Interviewer: Which surface of the target does this nanobody cover?

Designer: A face built mostly of beta strands on a histidine kinase from Solirubrobacter, whose sequence here may be a single domain. All the structures and binding effects we discuss are computed, not measured.

Interviewer: The target sequence is: MSEIRTLVGEAAIPVALDTTGEPRHVPEIVGASAHRVIRTALDAASSASEASVVIEYVPGALVIQVDDDGGGRCSRDFAELRELAAALGGGLRATAGPDGFRVRAWLPTEGQPPSPGAPPAPR

The starting nanobody is: EVQLVESGGGLVQPGRSLTLSCAASGSISDFLTKGWYRQAPGKQRELVAAIFDEGGGYADSVKGRFTISRDNAKNSIYLQMNSLRPEDTALYYCARRRAGLRSYTYWGQGTQVTVSS

Structure prediction before any mutation:
């Protein structure tokens, strides 16, 4: 997780980093996956004038969002990262909009199925 | 600007149930997480349950007893609290975190839940 602060500091554009929730130890694979998501999103934002990285610790997961104000619309292919997040039981969504680009990921921090209390899809 | 209003708190006996509601007003709908926090007297505010994108999570102390849900049409989230215990006594807040270039956390006023015989 400290490597993420370094990654943000080395970015070619100004990046705001905000970490919220109760920080806790996460499995190495989760930390490495978070780093890779942020790195890829920031590399894709090199033509933007600024970006933000938000990391939120929630029960059972690490939630990450990277936004940039880059021009134009871009459906950047995050297929490898989406597959990585899915292998952890999570997911990734990348969205291009008129005001910039957003990468959002949720990475389970426990090596077990989603909580029994999570809302099921079938209603 | 977003305003959050909690309701549904009250005094209940151990083992009983309550449903908390949190309605949001305002034009912003792009939130990273939505959730319920609680703060007992003399303690730090703690996250109880959260909804994020395609998932959700619960604090260990409430797993199996509490269920978070949402109704997007009413711009609301809910906390169904079953099998309430005295240690669940707290002021319960809803929160919505907006991430992005202008990140911000919106909090409600809180609704009191007291579990006592």
């Amino acid at each position: 997780m400290s490597e993420i602060r370094t990654l943000v500091g080395e970015a070619a554009i100004p990046v705001a980093l905000d970490t919220t929730g109760e920080p806790r130890h996460v499995p190495e694979i989760v930390g490495a996956s978070a780093h890779r998501v942020i790195r890829t999103a920031l590399d894709a934002a090199s033509s933007a004038s600024e970006a933000s990285v938000v990391i939120e610790y929630v029960p059972g997961a690490l939630v990450i969002q990277v936004d940039d104000d880059g021009g134009g619309r871009c459906s950047r292919d995050f297929a490898e990262l989406r597959e990585l997040a899915a292998a952890l039981g999570g997911g990734l969504r990348a969205t291009a909009g008129p005001d910039g680009f957003r990468v959002r990921a949720w990475l389970p921090t426990e090596g077990q199925p989603p909580s029994p209390g999570a809302p099921p899809a079938p209603r | 600007e977003v305003q959050l209003v909690e309701s549904g708190g009250g005094l209940v006996q151990p083992g009983r149930s309550l449903t908390l509601s949190c309605a949001a007003s305002g034009s912003i709908s792009d939130f990273l997480t939505k959730g319920w926090y609680r703060q007992a007297p003399g303690k730090q505010r703690e996250l109880v349950a959260a909804i994020f994108d395609e998932g959700g999570g619960y604090a260990d102390s409430v797993k199996g007893r509490f269920t978070i849900s949402r109704d997007n049409a009413k711009n609301s989230i809910y906390l169904q609290m079953n099998s309430l215990r005295p240690e669940d006594t707290a002021l319960y807040y809803c929160a919505r975190r907006r991430a992005g270039l202008r990140s911000y956390t919106y909090w409600g006023q809180g609704t009191q839940v007291t579990v006592s015989s």

Numbering is sequential along each chain, with no antibody scheme. The first step pairs Y58H with L101N. The binder's Tyr58, in CDR2, grazes target Pro59, while Leu101, in CDR3, rests against target Glu50, Ala51 and Asp69. Is the variant predicted to outperform the start?

Designer: No, it underperforms badly, with no reliable binding pose. A polar Asn may forfeit the leucine's packing, but the two effects cannot be separated. The start remains the running best.

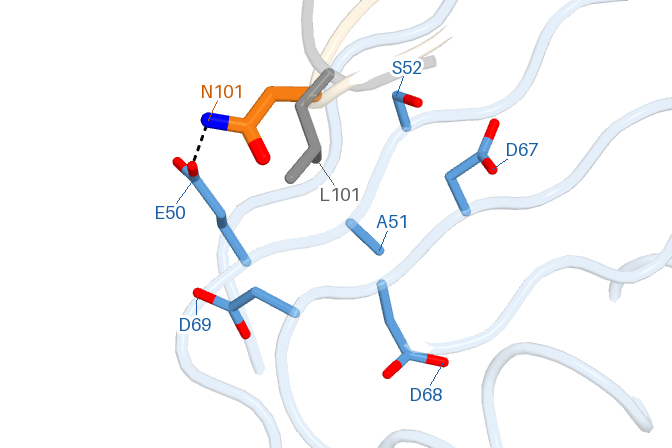
L101N beside target Glu50, Ala51 and Asp69, with the old side chain gray, the new one orange and target residues blue. Dashes in these pictures mark polar contacts in a single prediction; only those that persist from model to model count as bonds in the text.

Interviewer: L101F alone replaces that same leucine. Gain, loss or no change?

Designer: A predicted gain, and it is carried forward. Phe101 keeps target Glu50 and Ala51 and also reaches Ser52, Asp67 and Asp68. A broad ring probably covers more of this patch, since even polar residues offer carbon atoms to pack against.

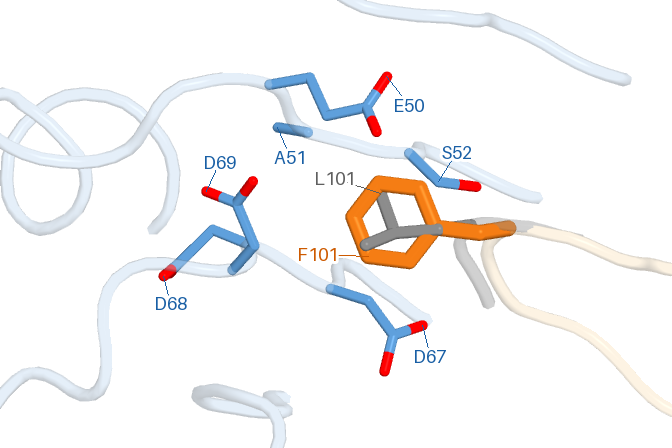
L101F among target Glu50, Ala51, Ser52, Asp67 and Asp68.

Interviewer: Next come D30Q and G57R. Asp30, in CDR1, forms salt bridges with target Arg102 and Arg104, and Gly57, in CDR2, brushes target Pro59. Is stronger binding predicted?

Designer: No, it appears far weaker, and the pose is uncertain. Neutral Gln cannot keep the salt bridges, though the bulky Arg could also be responsible.

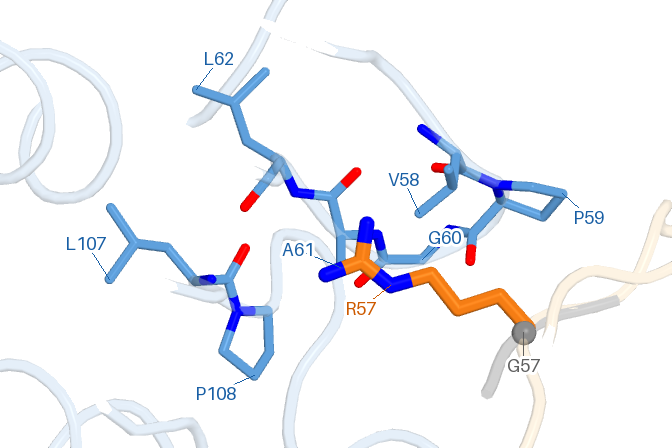
G57R overlaid on the earlier pose, near target Val58, Pro59 and Ala61.

Interviewer: Thr33, in CDR1, hydrogen-bonds to target Glu56 and lies against it and Val63. Can T33I be regarded as beneficial?

Designer: No, it is predicted to be highly detrimental, leaving no dependable pose. Ile is branched like Thr but lacks the hydroxyl, which suggests that the hydrogen bond matters.

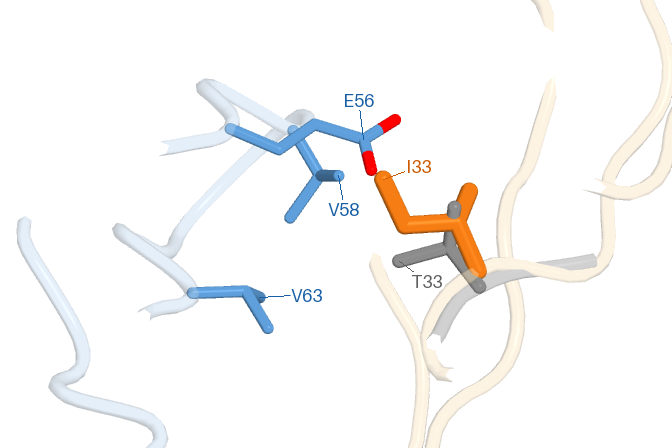
T33I overlaid on the earlier pose, near target Glu56, Val58 and Val63.

Interviewer: Arg97, in CDR3, makes a salt bridge with target Asp18, and both touches and hydrogen-bonds to target Thr20. Is binding preserved, improved or reduced following R97N?

Designer: Sharply reduced in the prediction, with no clear placement of the binder. Asn is probably too short to cover the surface that Arg spans.

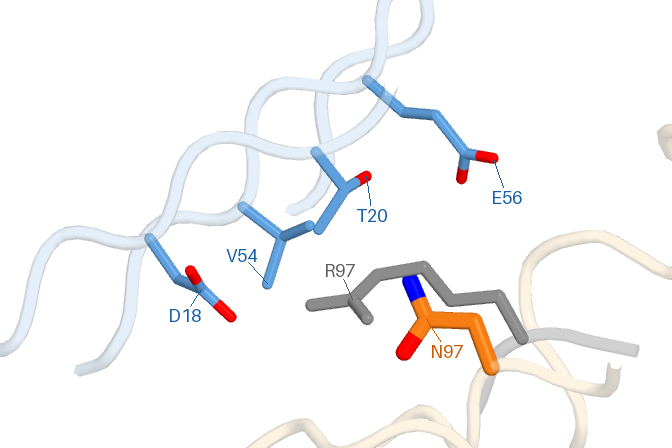
R97N with target Asp18, Thr20, Val54 and Glu56.

Interviewer: R97T replaces that arginine alongside F52W. Phe52, in CDR2, sits among target Val58, Ala61, Val63 and Trp106. Is this a stronger or weaker binder than the running best?

Designer: Much weaker, as modelled, and without a trustworthy pose. Trp may crowd that hydrophobic patch and Thr may fall short at 97, but neither replacement is isolated.

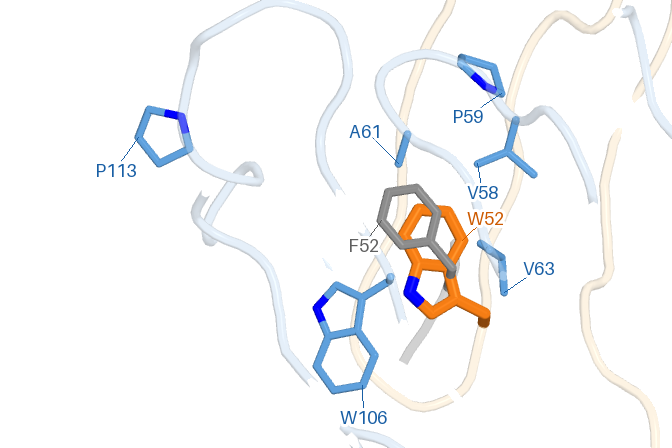
F52W with target Val58, Ala61, Val63 and Trp106.

Interviewer: F52P changes only the ring on that patch. Is it correct to say that it outperforms the running best?

Designer: No, it is predicted to underperform severely, and no firm pose emerges. Pro removes the aromatic surface and restricts the backbone, and either could disrupt the fit.

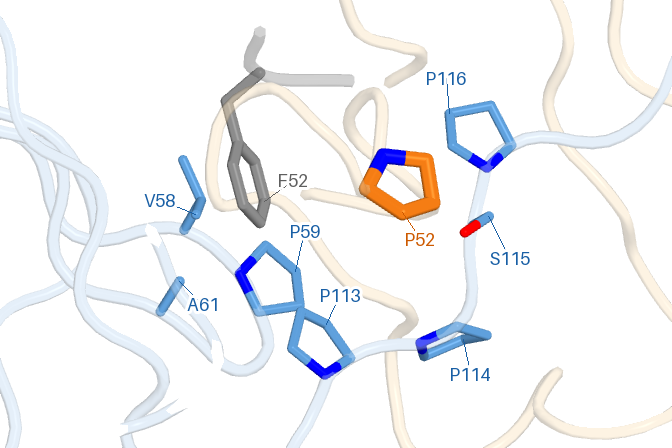
F52P overlaid on the earlier pose, near target Val58, Pro59 and Ala61.

Interviewer: Leu32, in CDR1, nestles against target Val63, Gln65 and Arg104. Gain, loss or no change from L32I?

Designer: A large computed loss, with the pose unresolved. Ile is just as big and hydrophobic but branches nearer the backbone, so this site seems sensitive to shape.

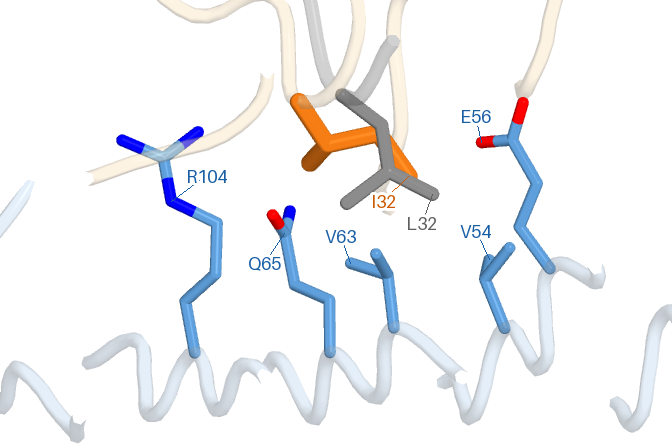
L32I with target Val63, Gln65 and Arg104.

Interviewer: Now A59F with G100P. Ala59, in CDR2, skims target Pro59, and Gly100, in CDR3, makes a backbone hydrogen bond to target Ser52. Is the variant predicted to bind more strongly?

Designer: No, it appears to bind far more weakly and cannot be placed reliably. Pro lacks a backbone NH and glycine's flexibility, so it may distort the loop, although the larger Phe59 could contribute.

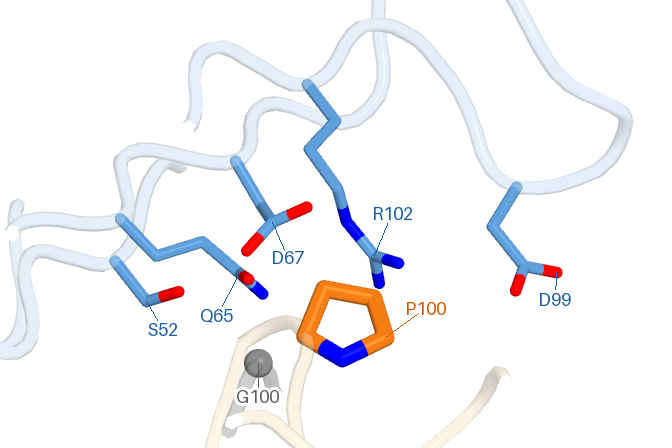
G100P with target Ser52, Gln65 and Asp67.

Interviewer: Ser103, in CDR3, only just reaches target Asp18. Can S103N be regarded as beneficial?

Designer: No, it is predicted to be inconsequential and is not kept. Asn103 hydrogen-bonds to target Asp18, and binder Ala99 gains backbone hydrogen bonds to target Gln65 and Arg102. Binder Thr33 and Ala99 lose some packing, however, which may cancel the benefit.

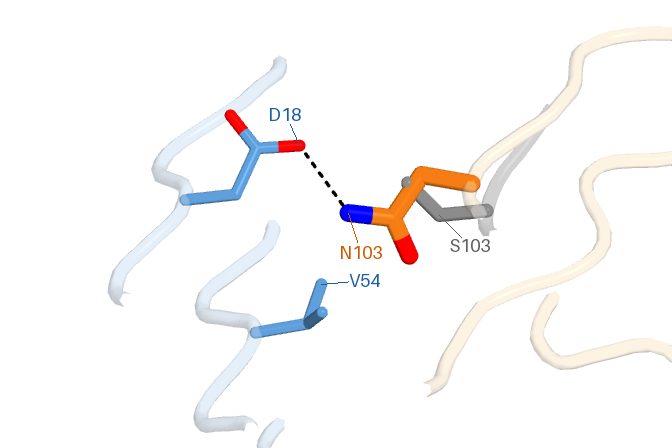
S103N with target Asp18 and Val54.

Interviewer: Ser29, in CDR1, has no consistent target contact, and binder Tyr58 now leans on target Pro114. Is binding preserved, improved or reduced following S29T with Y58L?

Designer: Predicted binding is improved, and both replacements join the running best. Thr29 still has no lasting contact and Leu58 merely grazes target Pro59, so the contacts do not explain the gain, and neither can take sole credit.

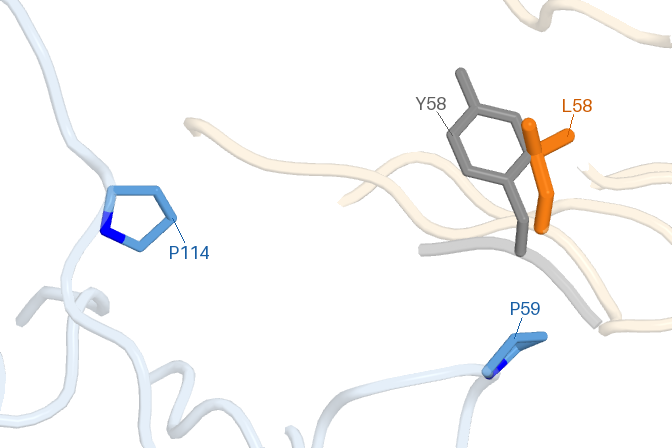
Y58L with target Pro59 and Pro114.

Interviewer: G100S replaces the glycine whose backbone bonds to target Ser52. Stronger or weaker than the running best?

Designer: Far weaker, by prediction. Ser100 loses that bond and only brushes target Gln65, Asp67 and Arg102, while binder Asp53 loses a salt bridge to target Arg104. The loop may need a conformation that glycine adopts most easily.

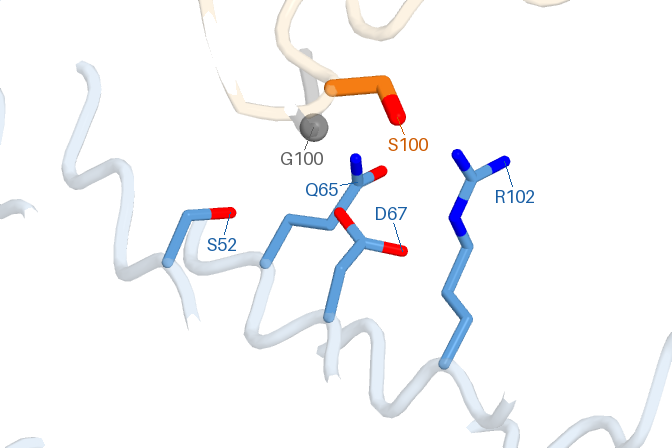
G100S with target Ser52, Gln65, Asp67 and Arg102.

Interviewer: Binder Phe101 covers target Glu50 through Ser52 and Asp67 through Asp69. Does F101R outperform the running best?

Designer: No, it is predicted to underperform. Arg101 forms a salt bridge with target Glu50 but packs against that residue alone, and binder Asp53 loses its packing on target Trp106. Even on an acidic patch, pairing charges seems worth less than broad coverage.

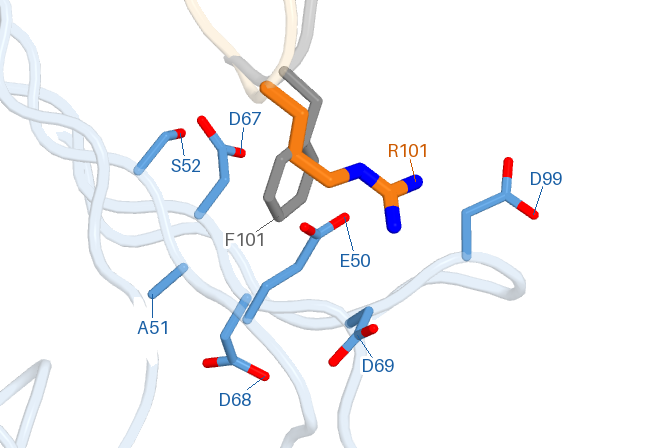
F101R with target Glu50, Asp67, Asp68 and Asp69.

Interviewer: Binder Arg97 now has salt bridges to target Asp18 and Glu56, besides its contacts with Thr20. Gain, loss or no change from R97F?

Designer: A computed gain, so it is carried forward. Phe97 lies across target Thr20, Val54 and Glu56, and binder Ala99 gains a backbone hydrogen bond to target Gln65. Exposed salt bridges compete with water, so the ring's packing may outweigh them. Given the loss with Asn, bulk seems to matter more here than charge.

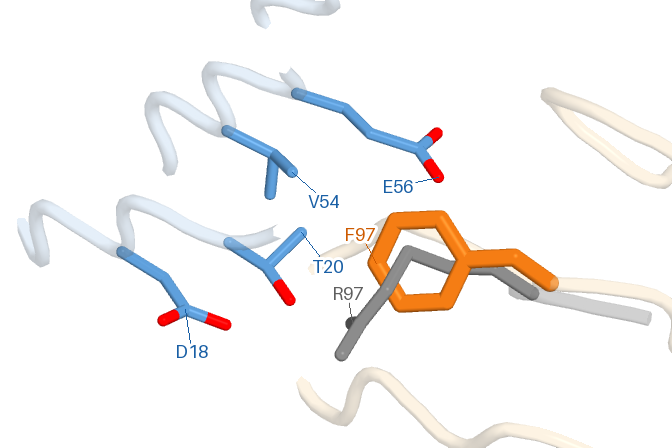
R97F with target Asp18, Thr20, Val54 and Glu56.

Interviewer: The next step combines L32Y and E54V. Binder Leu32 meets target Val63, Gln65 and Arg104, while Glu54, in CDR2, pairs with target Arg93 and rests on Trp106. Is stronger binding predicted?

Designer: No, it appears much weaker, with no convincing pose. Tyr may be too large for the leucine's site, and Val cannot form the salt bridge. Either could account for it.

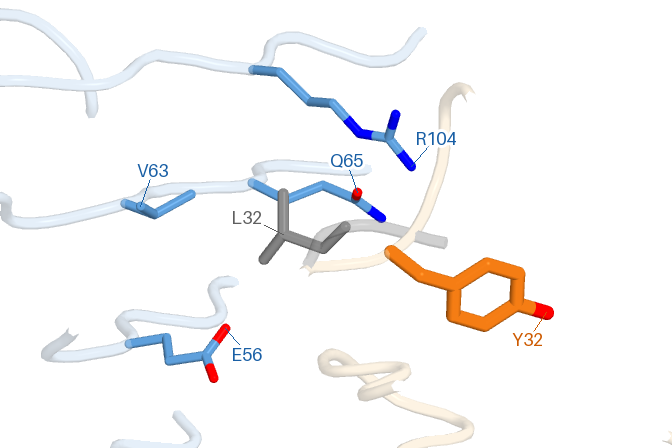
L32Y overlaid on the earlier pose, near target Val63, Gln65 and Arg104.

Interviewer: D30Y replaces the aspartate that bridges target Arg102 and Arg104. Can it be regarded as beneficial?

Designer: No, it is modelled as very detrimental, and the binder's position becomes uncertain. Those arginines probably need a negatively charged partner, which a ring does not supply.

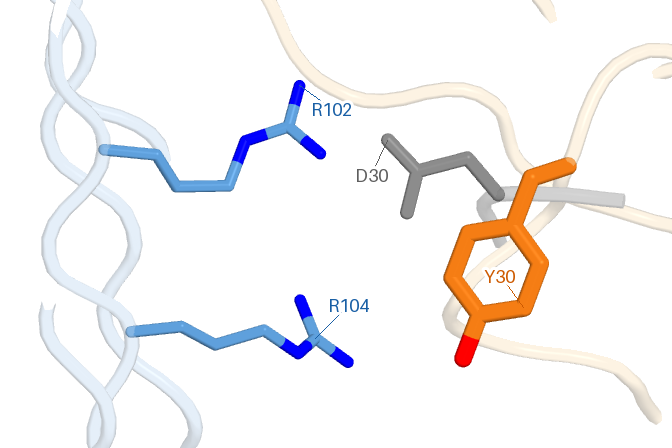
D30Y with target Arg102 and Arg104.

Interviewer: L32K with G100P alters both the leucine against target Val63, Gln65 and Arg104 and the glycine bonded to target Ser52. Is binding preserved, improved or reduced?

Designer: Greatly reduced in the prediction, without a settled pose. Lys would bring positive charge near target Arg104, and Pro may strain CDR3, but their shares are unknown.

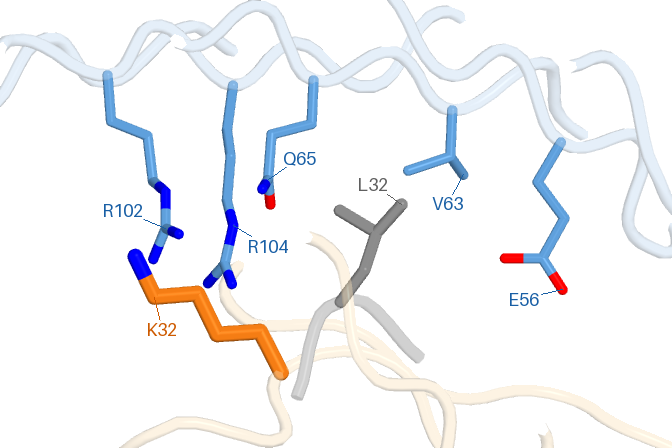
L32K overlaid on the earlier pose, near target Val63, Gln65 and Arg104.

Interviewer: Binder Phe101 now touches target Glu50, Ala51, Ser52, Asp67 and Asp68. Is F101M stronger or weaker than the running best?

Designer: Far weaker, as computed. Met101 keeps target Glu50, Ala51 and Asp67, but the binder shifts, and its Leu32 loses packing against target Val63 and Gln65. A flexible chain may anchor the loop less well than a ring.

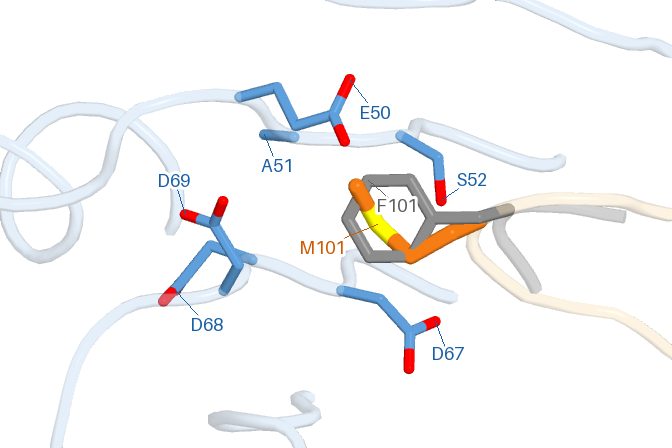
F101M with target Glu50, Ala51, Ser52 and Asp67.

Interviewer: F101L returns leucine to that same patch. Does it outperform the running best?

Designer: No, it is predicted to underperform, though less severely than Met. Leu101 holds target Glu50, Ala51 and Ser52 but misses Asp67 and Asp68, again suggesting that the ring's breadth matters.

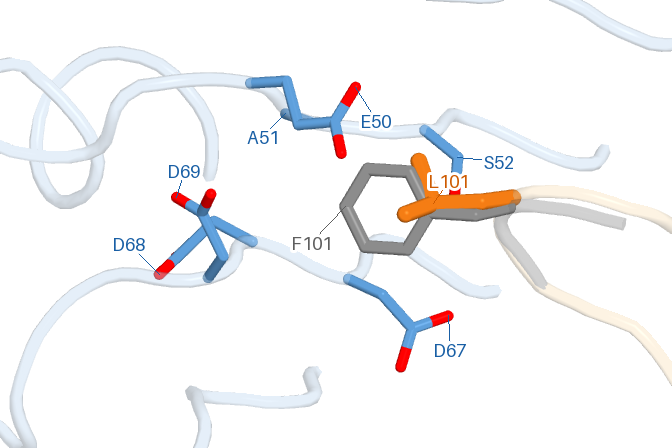
F101L with target Glu50, Ala51, Ser52, Asp67 and Asp68.

Interviewer: Which design ranks highest overall?

Designer: The one carrying S29T, Y58L, R97F and L101F. It is predicted to bind far better than the start, with a confidently modelled interface. Its sequence is: EVQLVESGGGLVQPGRSLTLSCAASGSITDFLTKGWYRQAPGKQRELVAAIFDEGGGLADSVKGRFTISRDNAKNSIYLQMNSLRPEDTALYYCARFRAGFRSYTYWGQGTQVTVSS

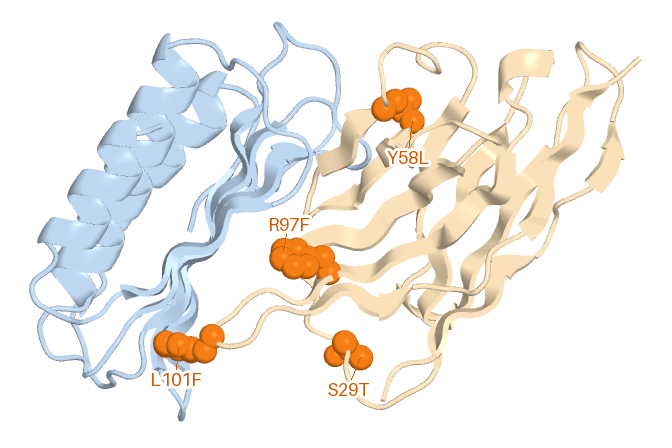
The whole final complex, with the target pale blue, the binder pale orange and side chains that differ from the start as orange spheres.

Interviewer: What does this target want from a binder?

Designer: The predictions favor Phe at binder positions 97 and 101, spread over the target's strands, with Gly100 between them bonding to target Ser52. They also favor closely fitted hydrophobic residues, binder Leu32 and Phe52, around target Val63, and the hydroxyl of binder Thr33 facing target Glu56. Acidic side chains meet the target's arginines: binder Asp30 pairs with Arg102 and Arg104, and binder Asp53 and Glu54 with Arg93, although no step isolates those last two.

The predictions argue against removing the charge at binder position 30 or the hydroxyl at 33, changing the branching at 32, putting Pro at 52, using a small residue at 97, or adding a side chain at 100. At 101, they favor keeping the ring even when a salt bridge is on offer.